The target is a ferredoxin from Pseudomonadota.

Target sequence: MAVLSEVKMQSNPPTLITDGAGVEALCQSCGVCCSTFRISFYWGETTAAEGGFVPVELTEQMNLYRSCMKGSSQSKPRCIALAGNLGESVTCTVYENRPSPCREYDVFDAQGELNPRCNQARAKHGFEPLNVRFVPKTTA

Starting minibinder sequence: GEEDELVNISNVSDEYLDRKIEEFLAEEKIKVKLSKSKRRRVVKMFLESVSHPVKEGKISRKEMLELLRDIAIDVARKASGKYPYGMDMNYQ

Every structure and every effect on binding here is a computational prediction, not a measurement.

All told, the S49W/Y91T variant is predicted to bind far more weakly than the starting design, our first parent sequence. In the parent, the binder's Ser49, in helix 2, hydrogen-bonds to the target's Trp43, while its Tyr91, in the C-terminal tail, hydrogen-bonds to the target's Thr36 backbone and rests against Gln74, Ser75 and Pro77. The variant cannot be placed reliably, so either replacement could be responsible.

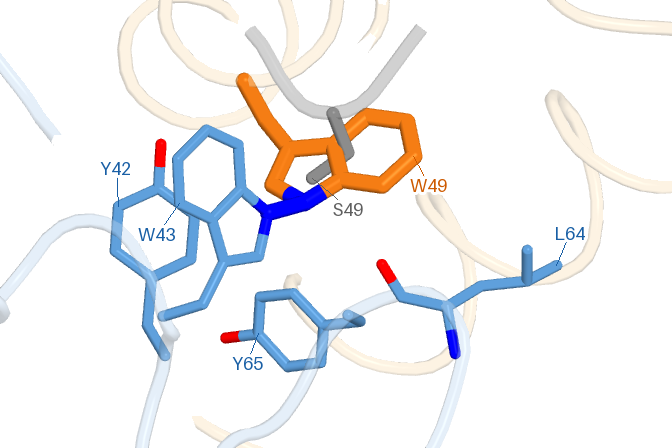
S49W near the target's Tyr42, Trp43, Leu64 and Tyr65, with the old side chain gray, the new one orange and target residues blue. Each close-up shows one of several predicted models, with close polar atoms joined by dashes; some don't hold up in repeat predictions, and the text doesn't count them.

When R39K is modeled, the complex is essentially unaffected. Neither arginine nor lysine at this helix 2 position makes lasting contact with the target, and the charge is conserved. We keep the parent sequence.

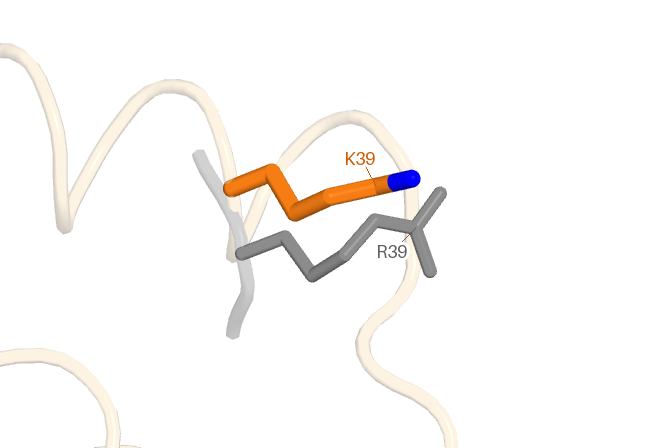
R39K, with no target residue close enough to draw.

For E48Q/I71L, the predicted verdict is an impaired binder. In helix 2, Gln48 keeps the glutamate's hydrogen bond to the target's Tyr42 and also touches Trp43. In helix 3, Leu71 meets the target's Tyr65 as isoleucine did. The contacts don't explain the decline, and both replacements are dropped.

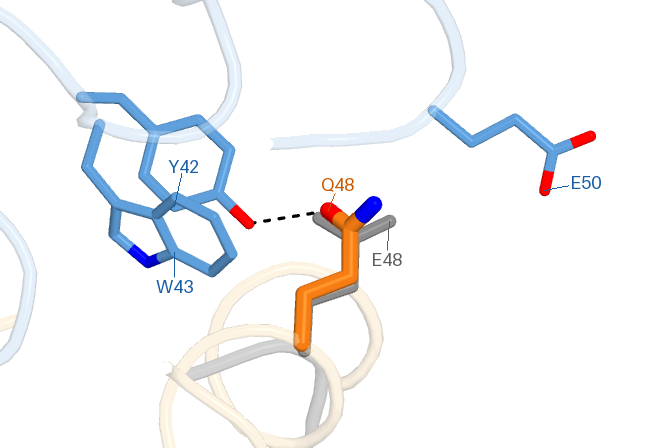
E48Q near the target's Tyr42, Trp43 and Glu50.

The Y91F variant is expected to bind about as well as the parent sequence. Without its hydroxyl, the ring loses the hydrogen bond to the target's Thr36 but lies against Phe37, Arg38, Ser72, Ser73, Gln74 and Pro77. That suggests ring packing can make up for the bond. Tyr91 stays.

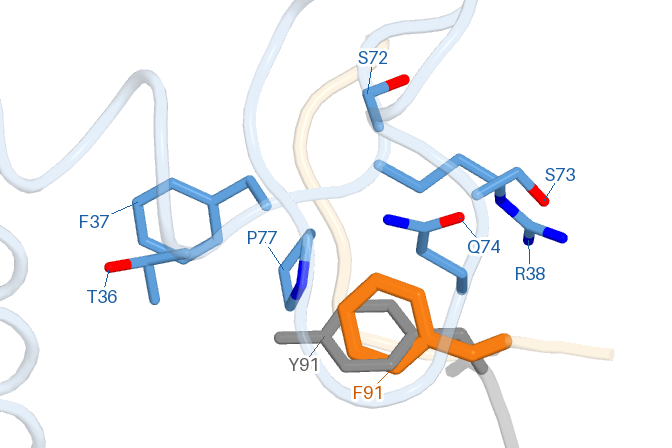
Y91F among the target's Thr36, Phe37, Arg38, Ser72, Ser73, Gln74 and Pro77.

When E48Y/H52V is modeled, the complex is destabilized. Both new helix 2 side chains touch the target's Trp43, but Glu48's hydrogen bond to the target's Tyr42 and His52's to Gln61 are gone. Those polar links may be worth more than the contacts gained elsewhere, including a salt bridge from the binder's Asp70 to the target's Arg66. The parent stands.

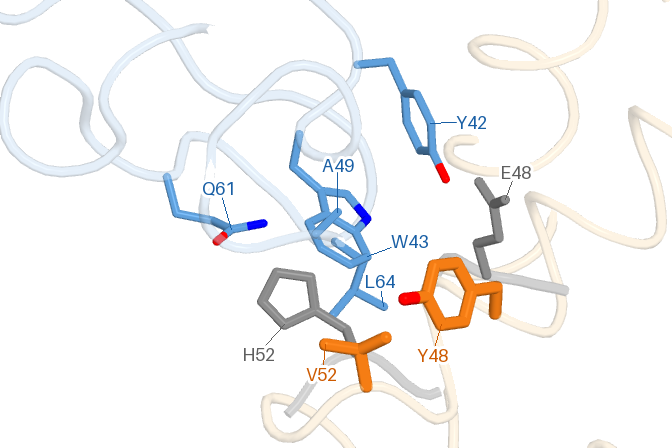
E48Y/H52V near the target's Tyr42, Trp43, Ala49, Gln61 and Leu64.

For I73V/K78R, both in helix 3, the predicted verdict is an improved binder. Position 73 has no stable target contact either way. Arg78 preserves lysine's salt bridge to the target's Glu104, and the binder's Tyr85 gains packing and a hydrogen bond with the target's Ser100. Arginine's broad charged group may suit this site, though the two replacements cannot be separated. This becomes the parent sequence.

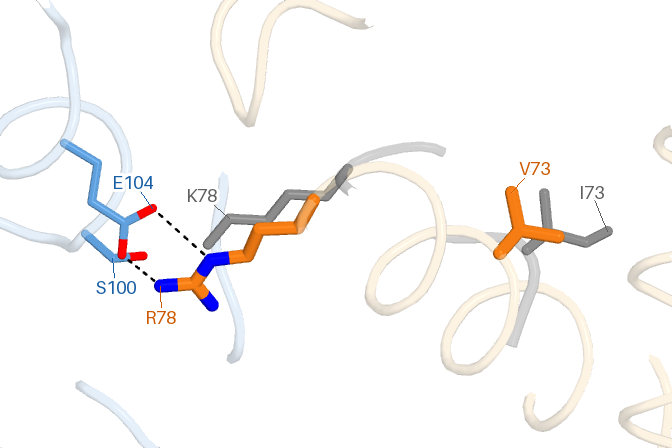
I73V/K78R, with the target's Ser100 and Glu104.

Overall, M45L/S49R is predicted to bind much more weakly. In helix 2, Leu45 touches the target's Tyr42 as methionine did. Arg49 keeps serine's hydrogen bond to the target's Leu64 backbone but loses the one to Trp43. The binder's Glu48 and His52 also lose their bonds to the target's Tyr42 and Gln61, so the long arginine may be crowding its neighbors. We discard the pair.

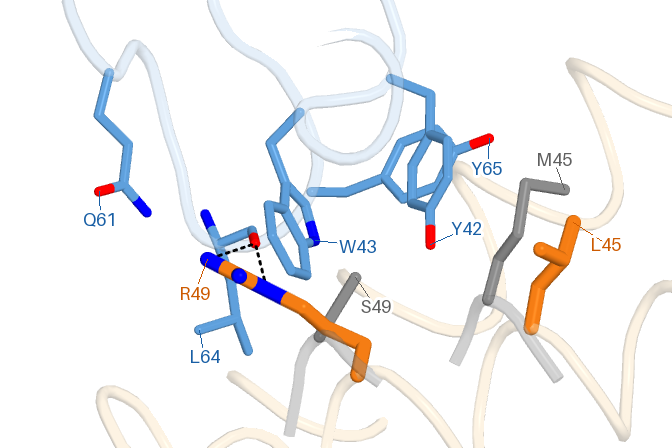
M45L/S49R near the target's Tyr42, Trp43, Gln61, Leu64 and Tyr65.

Modeling D88W destabilizes the complex. The tail's Asp88 pairs backbones with the target's Arg38 and forms a salt bridge to it. Tryptophan, bulky and uncharged, settles instead against the target's Ser40, Tyr65 and Pro101. The binder shifts, and its Gly86 loses backbone pairing with the target's Ser40. The aspartate probably helps hold the tail in register, and it stays.

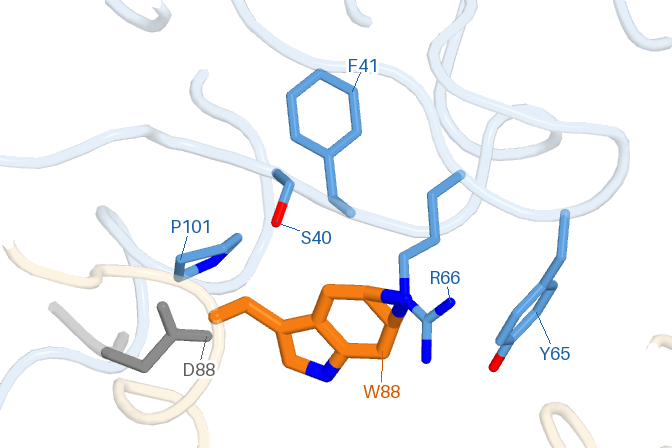
D88W near the target's Ser40, Phe41, Tyr65, Arg66 and Pro101, with the old binder laid onto the new pose.

For K55E/P84G, both in loops, the computed verdict is a severely impaired binder. Lys55's contact with the target's Leu64 disappears, as does Pro84's glancing touch on its Arg117. The binder's His52 and Tyr85 also lose hydrogen bonds to the target's Gln61 and Ser100. Charge reversal or a floppier tail could be the cause, and neither replacement is kept.

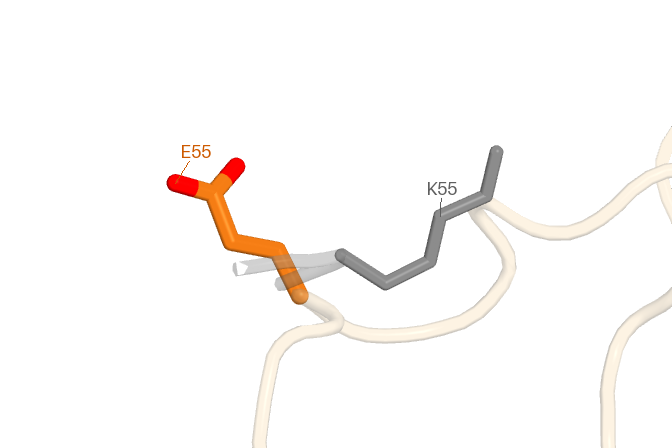
K55E, with the old binder laid onto the new pose and no target residue close enough to draw.

All told, P53Y is predicted to bind more strongly. Proline at this helix 2 position makes no lasting contact, whereas tyrosine reaches the target's Trp43, Gln61 and Leu64. Covering that largely nonpolar patch with a ring apparently outweighs losing His52's contact with the target's Gln61 and Lys55's with its Leu64. Tyr53 joins the parent sequence.

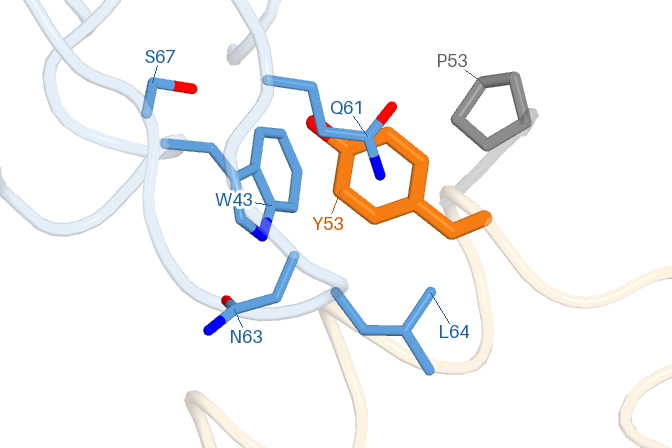
P53Y near the target's Trp43, Gln61, Asn63, Leu64 and Ser67.

When D88T/N90V is modeled, the complex is less stable. In the tail, Thr88 keeps the backbone pairing with the target's Arg38 but cannot form the salt bridge. Val90 trades asparagine's backbone bond to Arg38 for one to the target's Thr36, which the binder's Tyr91 releases. The missing charge fits the D88W result, though valine may contribute. The parent is unchanged.

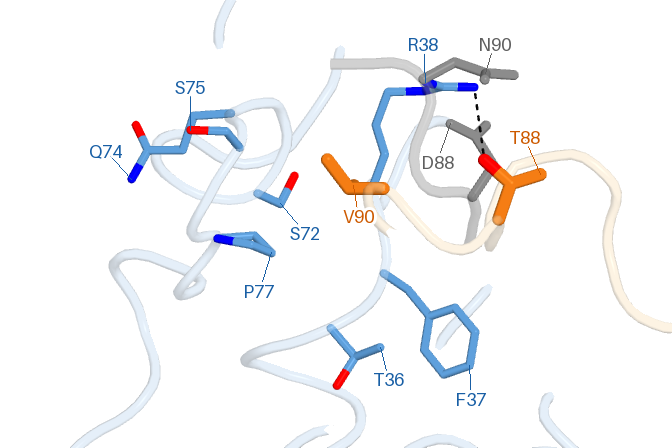
D88T/N90V near the target's Thr36, Phe37, Arg38 and Pro77, with the old binder laid onto the new pose.

For L47R/D70M, the predicted verdict is a better binder. Position 47, in helix 2, has no persistent target contact before or after. In helix 3, Asp70's hydrogen bond to the target's Asn63 gives way to methionine lying against Asn63 and Tyr65, while the binder's Leu67 leaves Tyr65. A flexible nonpolar chain plausibly suits that aromatic surface, but Arg47 could help indirectly. Both enter the parent sequence.

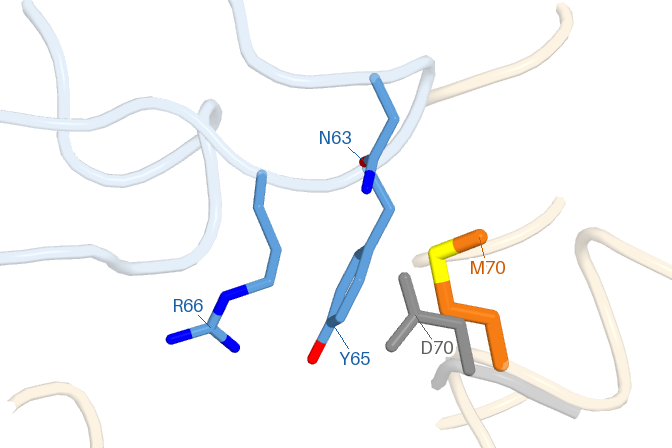
D70M near the target's Asn63, Tyr65 and Arg66.

The M87V/Y91T variant is expected to bind more weakly. The tail's Met87 spans the target's Phe37, Pro101, Cys102 and Tyr105, and of these the shorter valine reaches only Phe37. Thr91 keeps none of the tyrosine's contacts. Both replacements remove packing, the likely cost, and both are set aside.

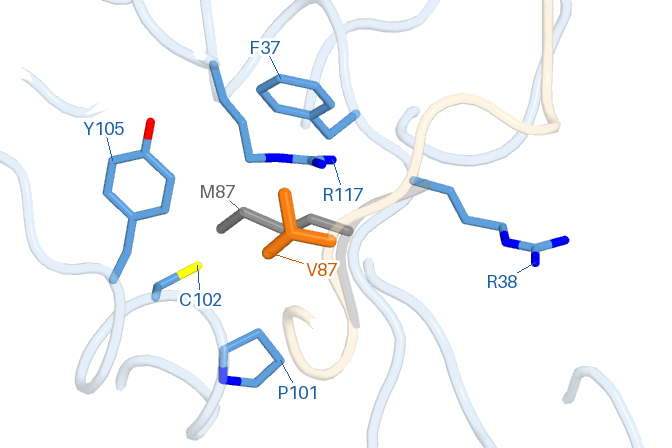
M87V near the target's Phe37, Arg38, Pro101, Cys102, Tyr105 and Arg117.

When I71Y/Q92A is modeled, the complex is strongly destabilized. In the parent, Ile71 sits against the target's Tyr65, and the terminal Gln92 touches its Ser73. The variant yields no trustworthy arrangement. Tyrosine may be too large for position 71, but that is a guess. We stay with the parent.

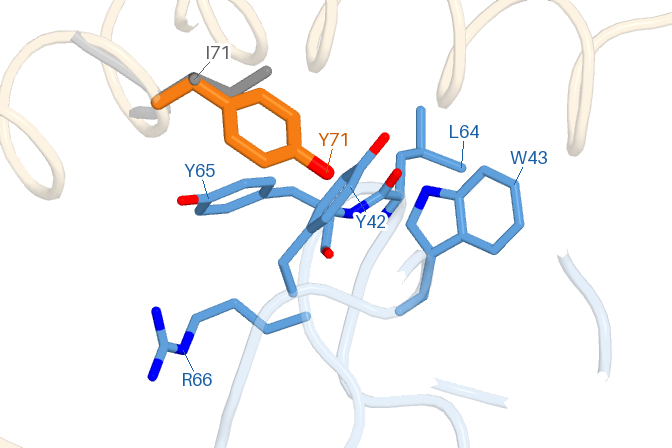
I71Y near the target's Tyr42, Trp43, Leu64, Tyr65 and Arg66, with the variant laid onto the earlier design's pose.

For M70T/M87I, the computed verdict is a much poorer binder. Thr70 only grazes the target's Tyr65 and loses Asn63. Ile87 gives up the target's Cys102 and the backbone bond to its Arg117. Short, branched side chains seem to lack methionine's reach, and both methionines remain.

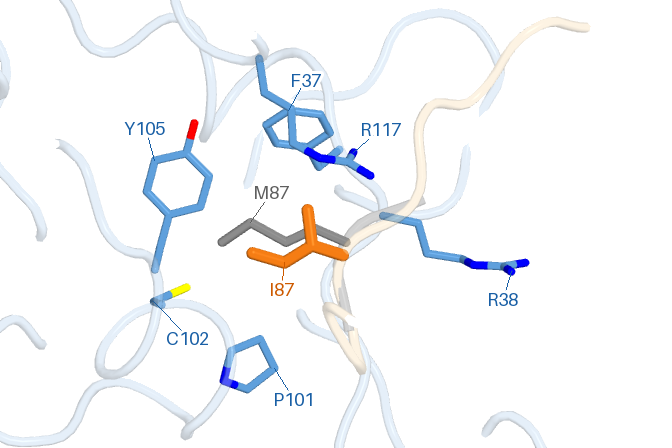
M87I near the target's Phe37, Arg38, Pro101, Cys102, Tyr105 and Arg117.

Overall, M87Y/N90W is predicted to bind far more weakly. The binder shifts, Tyr87 leaves methionine's pocket and only brushes the target's Arg117, and Trp90 merely skims its Arg38, without asparagine's backbone bond. One or both rings are presumably too bulky for this stretch of tail. Neither is retained.

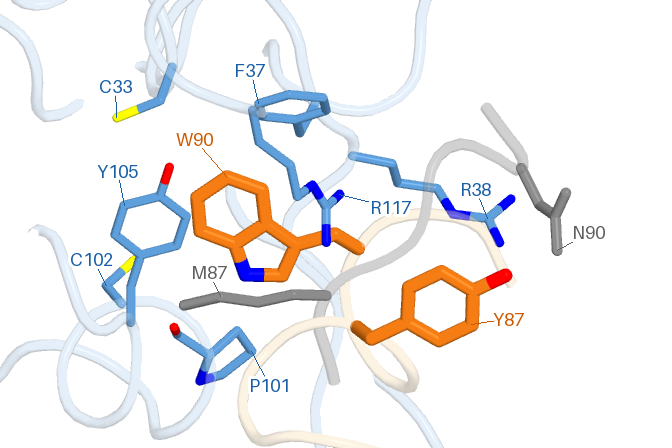
M87Y/N90W near the target's Phe37, Arg38, Pro101, Cys102, Tyr105 and Arg117, with the old binder laid onto the new pose.

Modeling S49M/Y91F greatly destabilizes the complex, and no dependable placement emerges. Y91F alone was neutral in an earlier parent, so suspicion falls on Met49, whose side chain cannot make serine's hydrogen bonds to the target's Trp43 and Leu64. The parent stands.

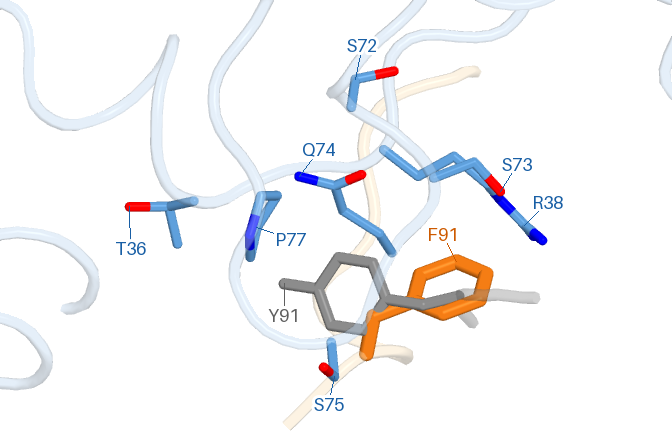
Y91F near the target's Thr36, Arg38, Ser72, Ser73, Gln74, Ser75 and Pro77.

For H52L, the predicted verdict is a badly impaired binder. Leucine still touches the target's Trp43, and the binder's Tyr53 even gains a hydrogen bond to the target's Gln61. Farther away, the binder's Tyr85 loses the target's Ser100. Histidine's flat, polar ring may suit Trp43 better, but the local contacts don't explain so large a drop. His52 stays.

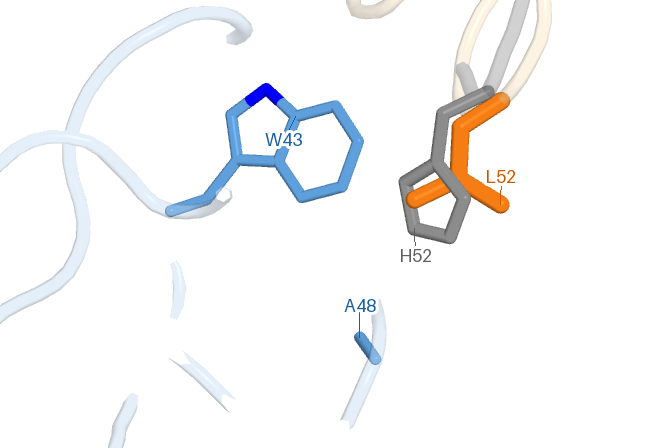
H52L near the target's Trp43 and Ala48.

The best design, then, carries L47R/P53Y/D70M/I73V/K78R. Its modeled interface is confident, and it is predicted to bind far better than the starting design.

Final sequence: GEEDELVNISNVSDEYLDRKIEEFLAEEKIKVKLSKSKRRRVVKMFRESVSHYVKEGKISRKEMLELLRMIAVDVARRASGKYPYGMDMNYQ

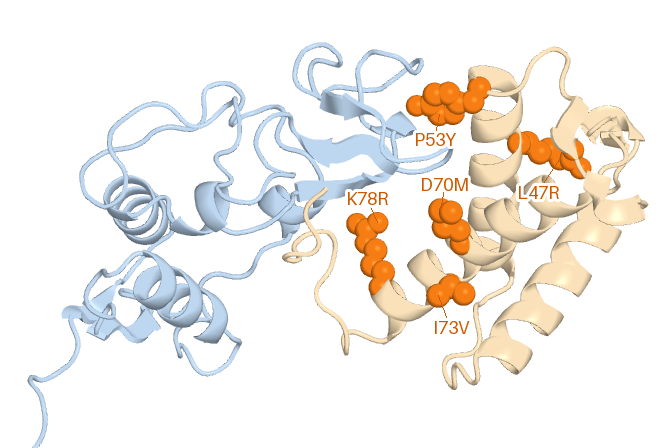
The final complex, with the target pale blue, the binder pale orange and side chains that differ from the start as orange spheres.

So what does this target want? Around its Tyr42, Trp43, Leu64 and Tyr65, the predictions favor a binder with small, hydrogen-bonding Ser49, flanked by Glu48 and His52, an aromatic ring at 53, and nonpolar Met45, Met70 and Ile71. The binder's Asp74 and Arg78 supply charges opposite the target's Arg66 and Glu104.

In the binder's tail, they favor Gly86 and Asp88 pairing backbones with the target's Ser40 and Arg38, a negative charge at 88, and Tyr85 against the target's Ser100. Position 87 appears to need a long, flexible nonpolar side chain, and position 91 a ring.

They disfavor bulk at binder position 49, aliphatic replacements at 52, loss of charge at 88, and branched or aromatic side chains at 87. The warnings at 49 and 87 are less certain, because those replacements always came with a second change.